# Substitutions in a minibinder against a Eubacteriales dioxygenase

The surface covered by this 67-residue helical minibinder combined a long loop bearing histidine, methionine and phenylalanine, a neighboring hydrophobic patch with polar edges, and further loops carrying charged side chains. It belonged to a Eubacteriales dioxygenase related to 2-nitropropane dioxygenase.

Target sequence: MANKIVHEKGKAFDVSSMHGKWCNITFVGNDIGYAQVGIIGSGRDYIYFQYKDRKGIAAKSFIKDLTECRMNERKLKRQQELIVEENWDEGKNPYEMFLGKRCDIHIHSTHMFEGNPGLFAALILETEQGRVTVKENGKTFDLNQYMITGMMESQYE

Starting binder sequence: SLKEKVREYMISAGFPPKEIPELMSFFSAYLAHAEANGDETPQETFEKFLYVLKDLFKFAKKRNGLN

Co-folded model of the target and the binder:
Amino acid sequence: MANKIVHEKGKAFDVSSMHGKWCNITFVGNDIGYAQVGIIGSGRDYIYFQYKDRKGIAAKSFIKDLTECRMNERKLKRQQELIVEENWDEGKNPYEMFLGKRCDIHIHSTHMFEGNPGLFAALILETEQGRVTVKENGKTFDLNQYMITGMMESQYE
Amino acid sequence: SLKEKVREYMISAGFPPKEIPELMSFFSAYLAHAEANGDETPQETFEKFLYVLKDLFKFAKKRNGLN
């Protein structure tokens, strides 16, 4: 009885029926998804989710499907309450909510270039329309907002 | 077509041939999402996607030492 929403070509990807539920987020291609996360909202272009005390954002344009998953009682006790906002204001750059925080960042992995596509525990320094400036291990990256498949607060600061 | 223009850009920019099919699949999904949701025209989406590709290549080069 697991509900599933598939991102259909030419149709709006409306995930509102999954708000307040625990889901697996699967991306197109070889991009790494998010497993067993709580959906706390969505907007036109993004899904907002949570795991424990960590907030996350996933870009709808990269999402293949969203599948409701089951959480056993023991796992559920480790989670914070899902406080859902039905109409998120994505603003000019939704990653603004992470300013000053360290995040694990998934970059779309067309990584024919043999590298790992992501950033780990990167400090979010600045956001503007279309851009996110971050620092990882002393190195600064100016990321295109739209190449990011997802971002989640890091487990360790 | 816009798909052909994206493919031609990737070839001319030196993207590895084995990765082009995946990037074309990504462009198709990106275009479909933009078409379904917004006021963005296919041409605007194409131009934005070209900047995404340029930045992705730049990131991969800086991150992974591709030179």

All structures and binding outcomes here were predicted by a computer model of the interface, not measured. Each variant was made from the working design, the best sequence up to that point, and compared with it.

## 1. A36->L

The A36->L variant ranked worse and was set aside. In the binder's second helix, A36 had rested against target loop residues G10 and K11. The leucine variant could not be placed reliably, so its contacts were unknown, but a close approach to that loop may have left little room for a larger side chain.

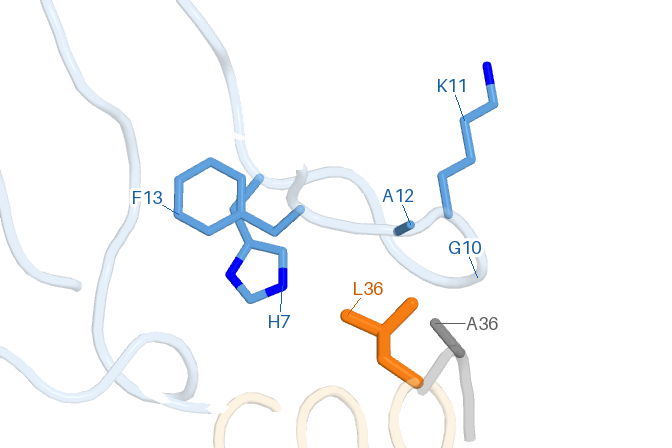
A36->L near target G10, K11 and A12, with the old side chain gray, the new one orange and target residues blue. The close-ups each come from a single predicted structure, whose polar contacts are dashed; some don't hold up in repeat predictions, and the text doesn't count them.

## 2. P16->L/V52->Y/F59->W

Together, P16->L/V52->Y/F59->W were predicted to destabilize the complex greatly and were dropped. Binder loop residue P16 had touched target M112 and F113. In the third helix, V52 had met target Y146 and M147, and F59 had lain in a hydrophobic patch including target I107, L119, F141 and L143. No dependable arrangement emerged for the variant. All three side chains grew, suggesting crowding, but none could be blamed individually.

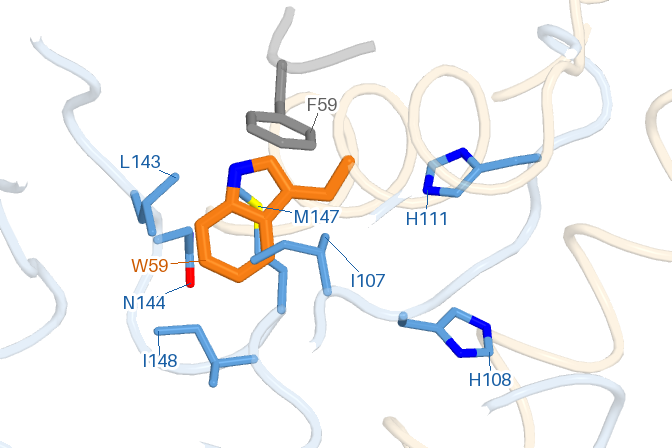
F59->W laid onto the earlier design's pose, near target I107, L143 and M147.

## 3. E19->A

With E19->A, the design was predicted to bind far better, and it became the working design. E19, in the second helix, had touched target M112 and hydrogen-bonded to its backbone. Alanine lost that bond but fitted against both H111 and M112 of the target.

Nearby, binder K18 reached target H111, and binder E22 gained contact with target T110 and a hydrogen bond to the H111 backbone. Binder Y30 and H33 lost some packing. The smaller side chain probably let this end of the helix settle against the target loop, bringing its neighbors into play.

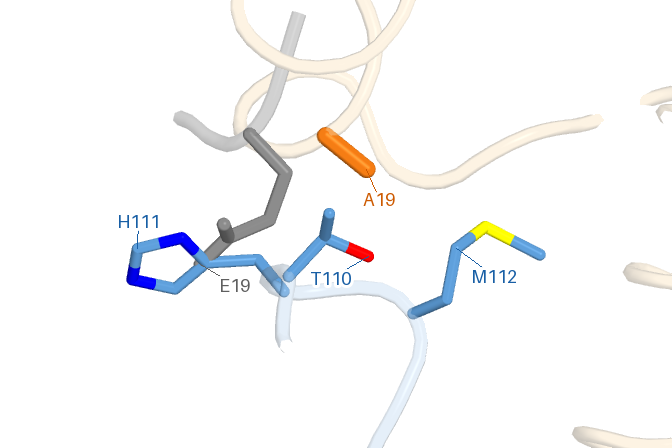
E19->A beside target T110, H111 and M112.

## 4. E22->D/H33->F/A34->S

The second-helix combination E22->D/H33->F/A34->S ranked worse and was not kept. The shorter D22 still hydrogen-bonded to target H111 but lost the bond to its backbone and the packing against T110 and H111. F33 gave up histidine's hydrogen bonds to target D45 and the R44 backbone, lying instead against target H7, D45, K60 and S61. Position 34 had little contact in either form. The lost polar interactions were a plausible cause, though the substitutions were not separated.

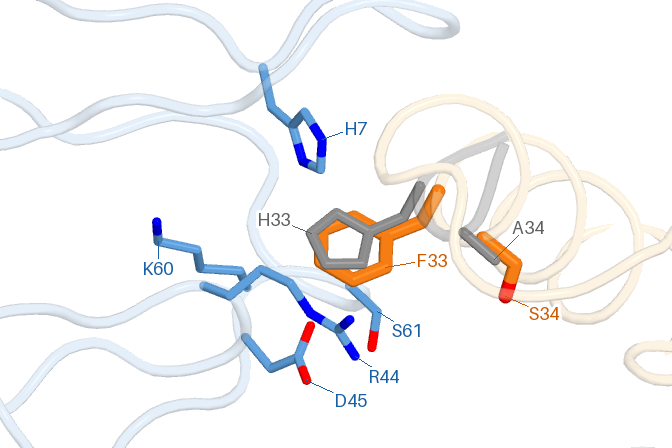
H33->F and A34->S with target H7, R44, D45, K60 and S61.

## 5. D39->T

D39->T was predicted to be beneficial and was carried forward. Aspartate in this binder loop had formed a salt bridge with target R44, whereas threonine simply leaned against the arginine. Binder F26 also lost contact with target H108. These changes did not explain the gain, but they showed that a modelled salt bridge could be dispensable.

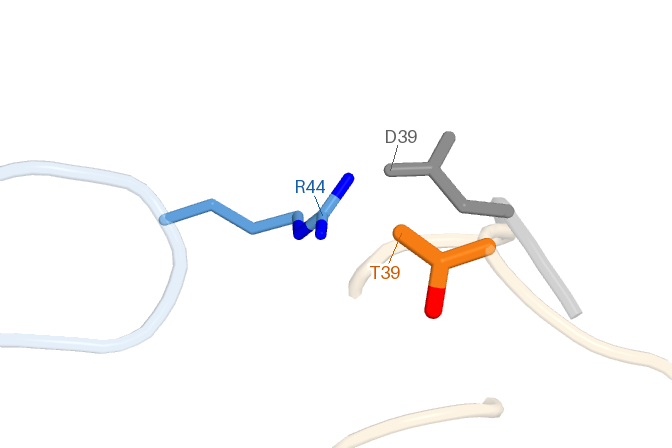
D39->T next to target R44.

## 6. S25->E/Y30->M/Y51->E

The S25->E/Y30->M/Y51->E variant ranked better, and all three substitutions entered the working design. In the second helix, position 25 had no consistent target contact before or after, and M30 lost tyrosine's contact with target Y146. Position 51, in the third helix, still only grazed target N144. Binder F26 regained target H108, while binder H33 lost its bond to the target R44 backbone. The contacts offered no clear explanation, and no single substitution could be credited.

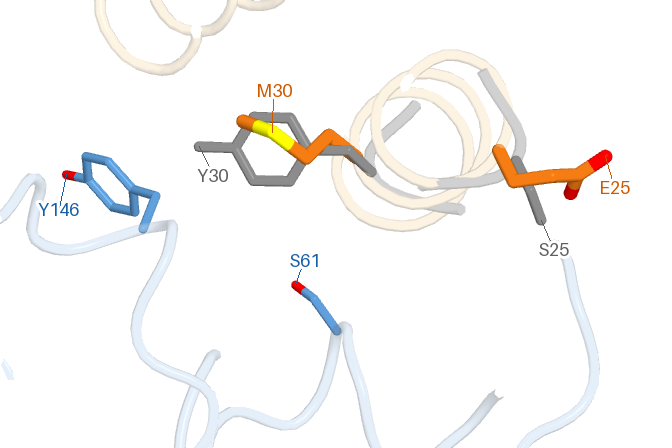
Y30->M and S25->E shown with target S61 and Y146.

## 7. D55->P

D55->P was predicted to be strongly deleterious and was discarded. D55 had packed against target N144 and hydrogen-bonded to it; the variant yielded no trustworthy complex. Proline could supply neither that side-chain bond nor the backbone NH that a helix normally uses, so it may also have distorted the third helix.

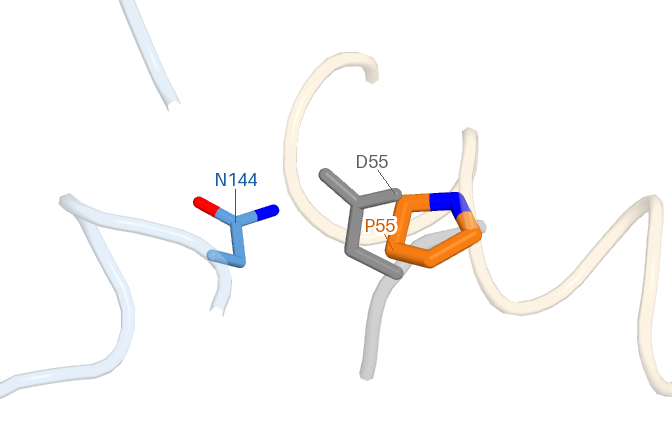
D55->P beside target N144.

## 8. P16->A

The design was predicted to bind worse with P16->A, so proline stayed. P16 had rested on target M112, while alanine found no lasting partner. Binder L23 and A60 also lost M112, although other contacts appeared. Proline's rigid ring may have both supplied packing and shaped the binder loop leading into the second helix.

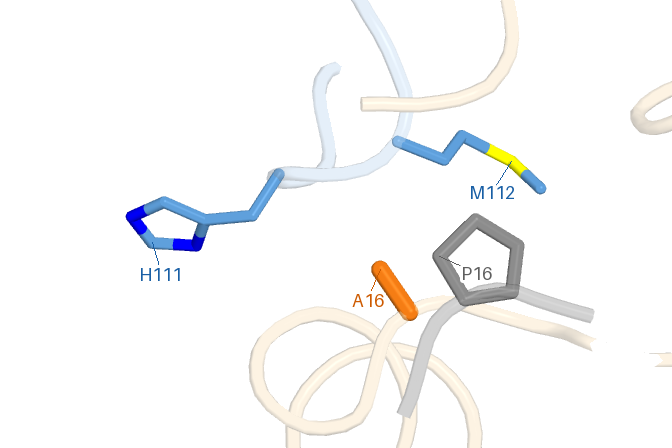
P16->A near target H111 and M112.

## 9. E22->L

E22->L ranked worse and was not adopted. Glutamate had lain against target T110 and H111, hydrogen-bonding to both the side chain and backbone of H111. Leucine, unable to form those bonds, touched target G29 instead. Binder K18 and A19 lost H111 too, suggesting that E22 helped hold this stretch of helix against the loop.

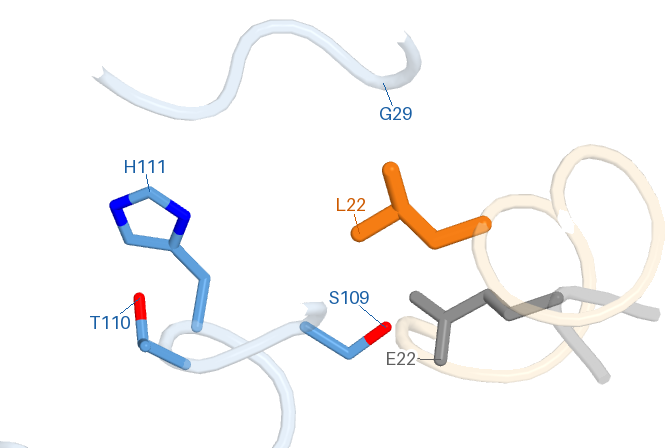
E22->L with target G29, S109, T110 and H111.

## 10. E51->T

The predicted effect of E51->T was neutral, and the working design kept glutamate. Both side chains only brushed target N144. At such a peripheral position, the difference in length and charge apparently mattered little.

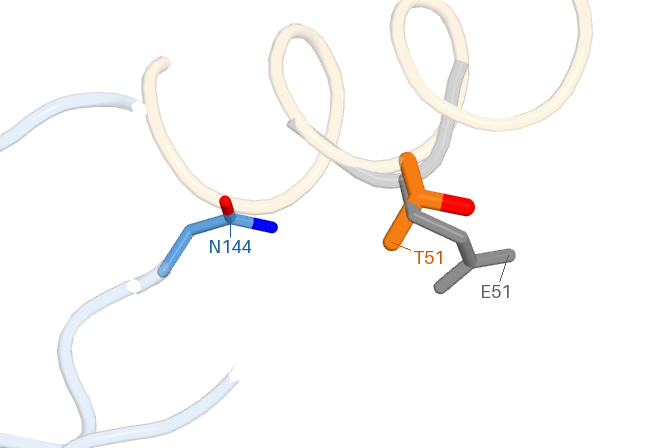
E51->T near target N144.

## 11. L56->K

L56->K was predicted to destabilize the complex severely and was rejected. From the third helix, L56 had packed against target F113 and M147. The lysine variant had no reliable placement on the target. A likely reason was the cost of stripping water from a charged group and setting it between nonpolar side chains.

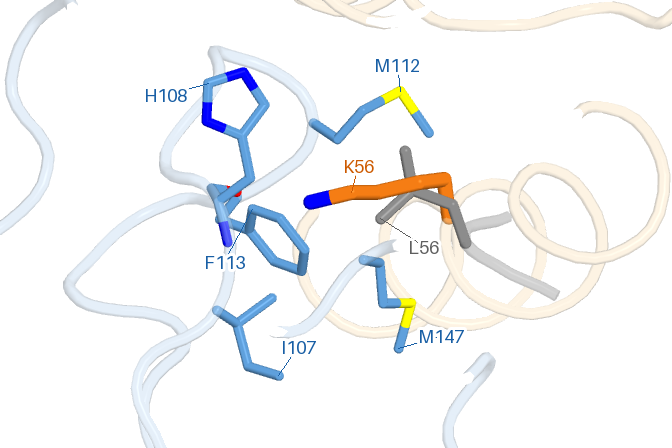
L56->K laid onto the earlier design's pose, near target M112, F113 and M147.

## 12. K62->W

K62->W left the ranking about the same and was not retained. Near the end of the third helix, K62 had touched target F141 and hydrogen-bonded to the T140 backbone. Tryptophan lost the bond but covered target K139 as well as F141, so broader packing may have offset the loss.

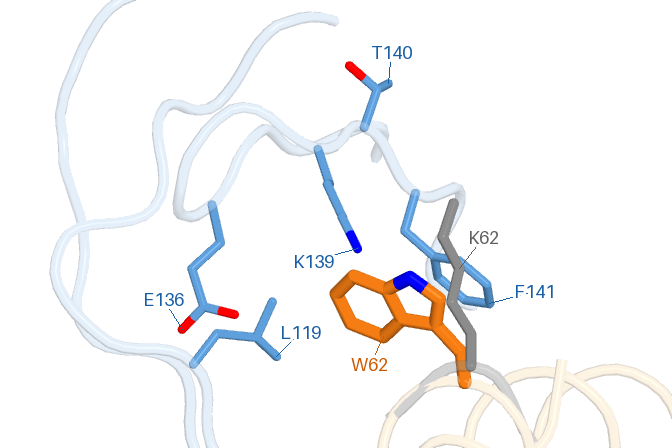
K62->W beside target K139, T140 and F141.

## 13. E22->F

E22->F was predicted to be deleterious, and glutamate remained. The ring reached target G29 and H111 but reproduced none of glutamate's hydrogen bonds. Binder L56 and F57 also lost contact with target F113 and M112, respectively. Together with the aspartate and leucine variants, this suggested that position 22 needed both reach and a hydrogen-bonding tip.

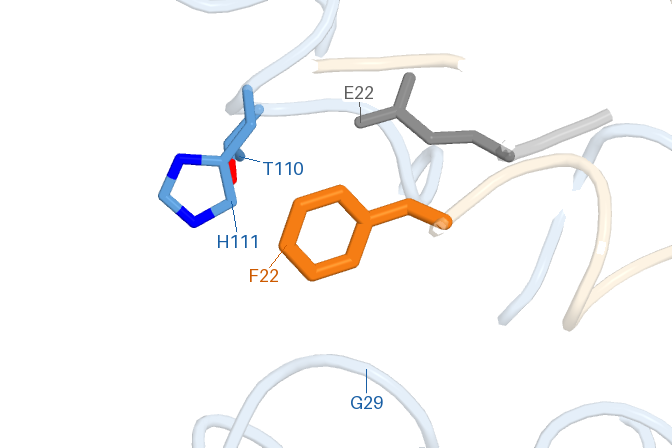
E22->F with target G29, T110 and H111.

## 14. R63->Y

The R63->Y variant was predicted to bind worse and was set aside. R63, in the third helix, had formed a salt bridge with target E136 and a hydrogen bond to the G118 backbone. Tyrosine replaced these with packing against target P117, and binder E22 lost its bond to the target H111 backbone. A neutral ring was apparently a poor substitute for arginine's charged, hydrogen-donating tip.

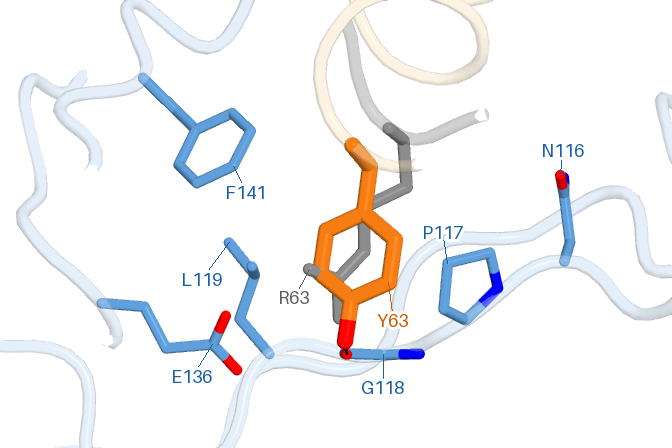
R63->Y among target P117, G118 and E136.

## 15. K18->E/A36->G/F59->L

As a set, K18->E/A36->G/F59->L were predicted to be neutral, leaving the working design unchanged. Position 18 still touched target H111 despite its reversed charge. G36 exchanged packing against target G10 and K11 for a backbone-to-backbone hydrogen bond with target A12. L59 kept target I107, F113, F141 and M147 but no longer reached L119 or L143. Each substitution may have been harmless, or gains and losses may have cancelled.

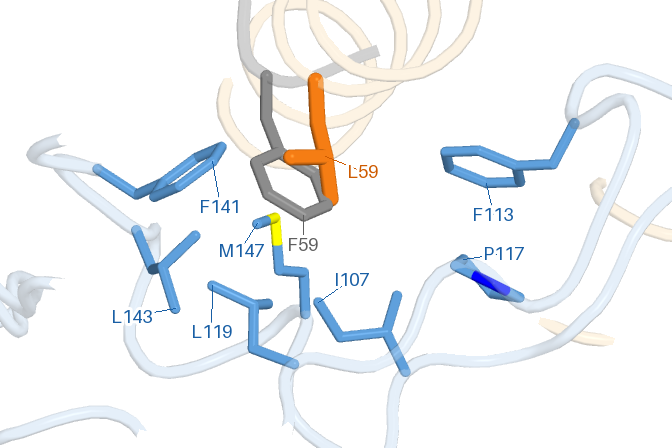
F59->L among target I107, F113, L119, F141, L143 and M147.

## 16. F57->K

F57->K ranked about level with the working design and was not carried forward. F57, in the third helix, had rested against target M112, which lysine scarcely reached. Unlike neighboring position 56, this site probably lay near enough to solvent to accommodate a charge.

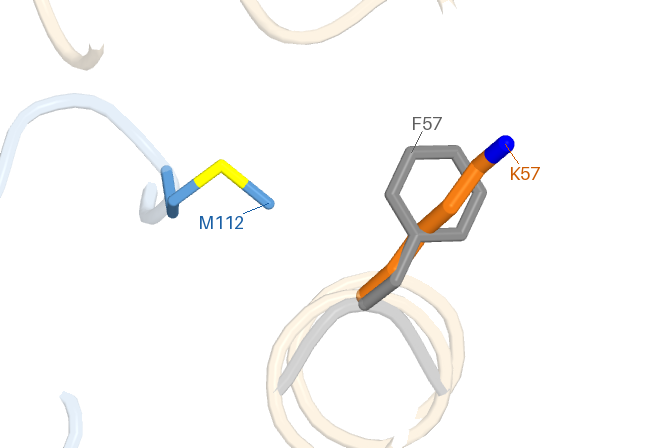
F57->K beside target M112.

## The final design and what the target favors

The best design carried E19->A/S25->E/Y30->M/D39->T/Y51->E. It ranked far better than the start, and its interface was predicted with confidence.

Final binder sequence: SLKEKVREYMISAGFPPKAIPELMEFFSAMLAHAEANGTETPQETFEKFLEVLKDLFKFAKKRNGLN

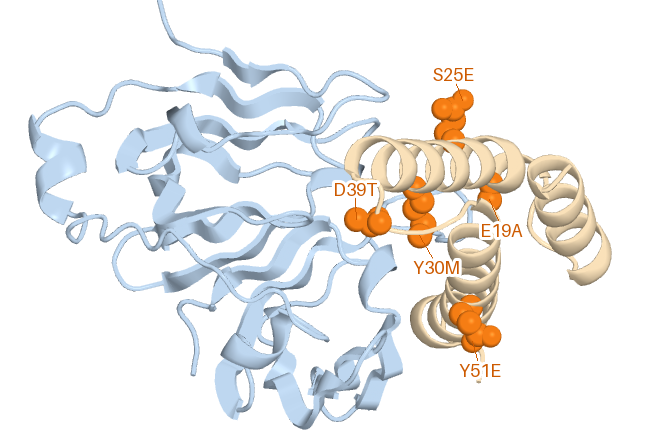
The final complex, with the target pale blue, the binder pale orange and side chains that differ from the start as orange spheres.

Along the target's T110 to F113 loop, the predictions favored a close fit: proline at binder position 16, a small alanine at 19, and glutamate at 22 to hydrogen-bond with target H111. Against the hydrophobic patch around target F113 and M147, they favored nonpolar binder residues, L56 and F59, although leucine at 59 was tolerated in one combination. At the patch's edges, they favored binder D55 facing target N144 and binder R63 facing target E136. Elsewhere, a small residue suited binder position 36, and threonine ranked above aspartate at 39. Binder positions 51, 57 and 62 each tolerated a quite different side chain.

The predictions argued against proline within the third helix at 55, a positive charge at 56, added bulk at 36, and enlarging 16, 52 and 59 together. They also disfavored trading the hydrogen bonds of binder E22 or R63 for hydrophobic packing.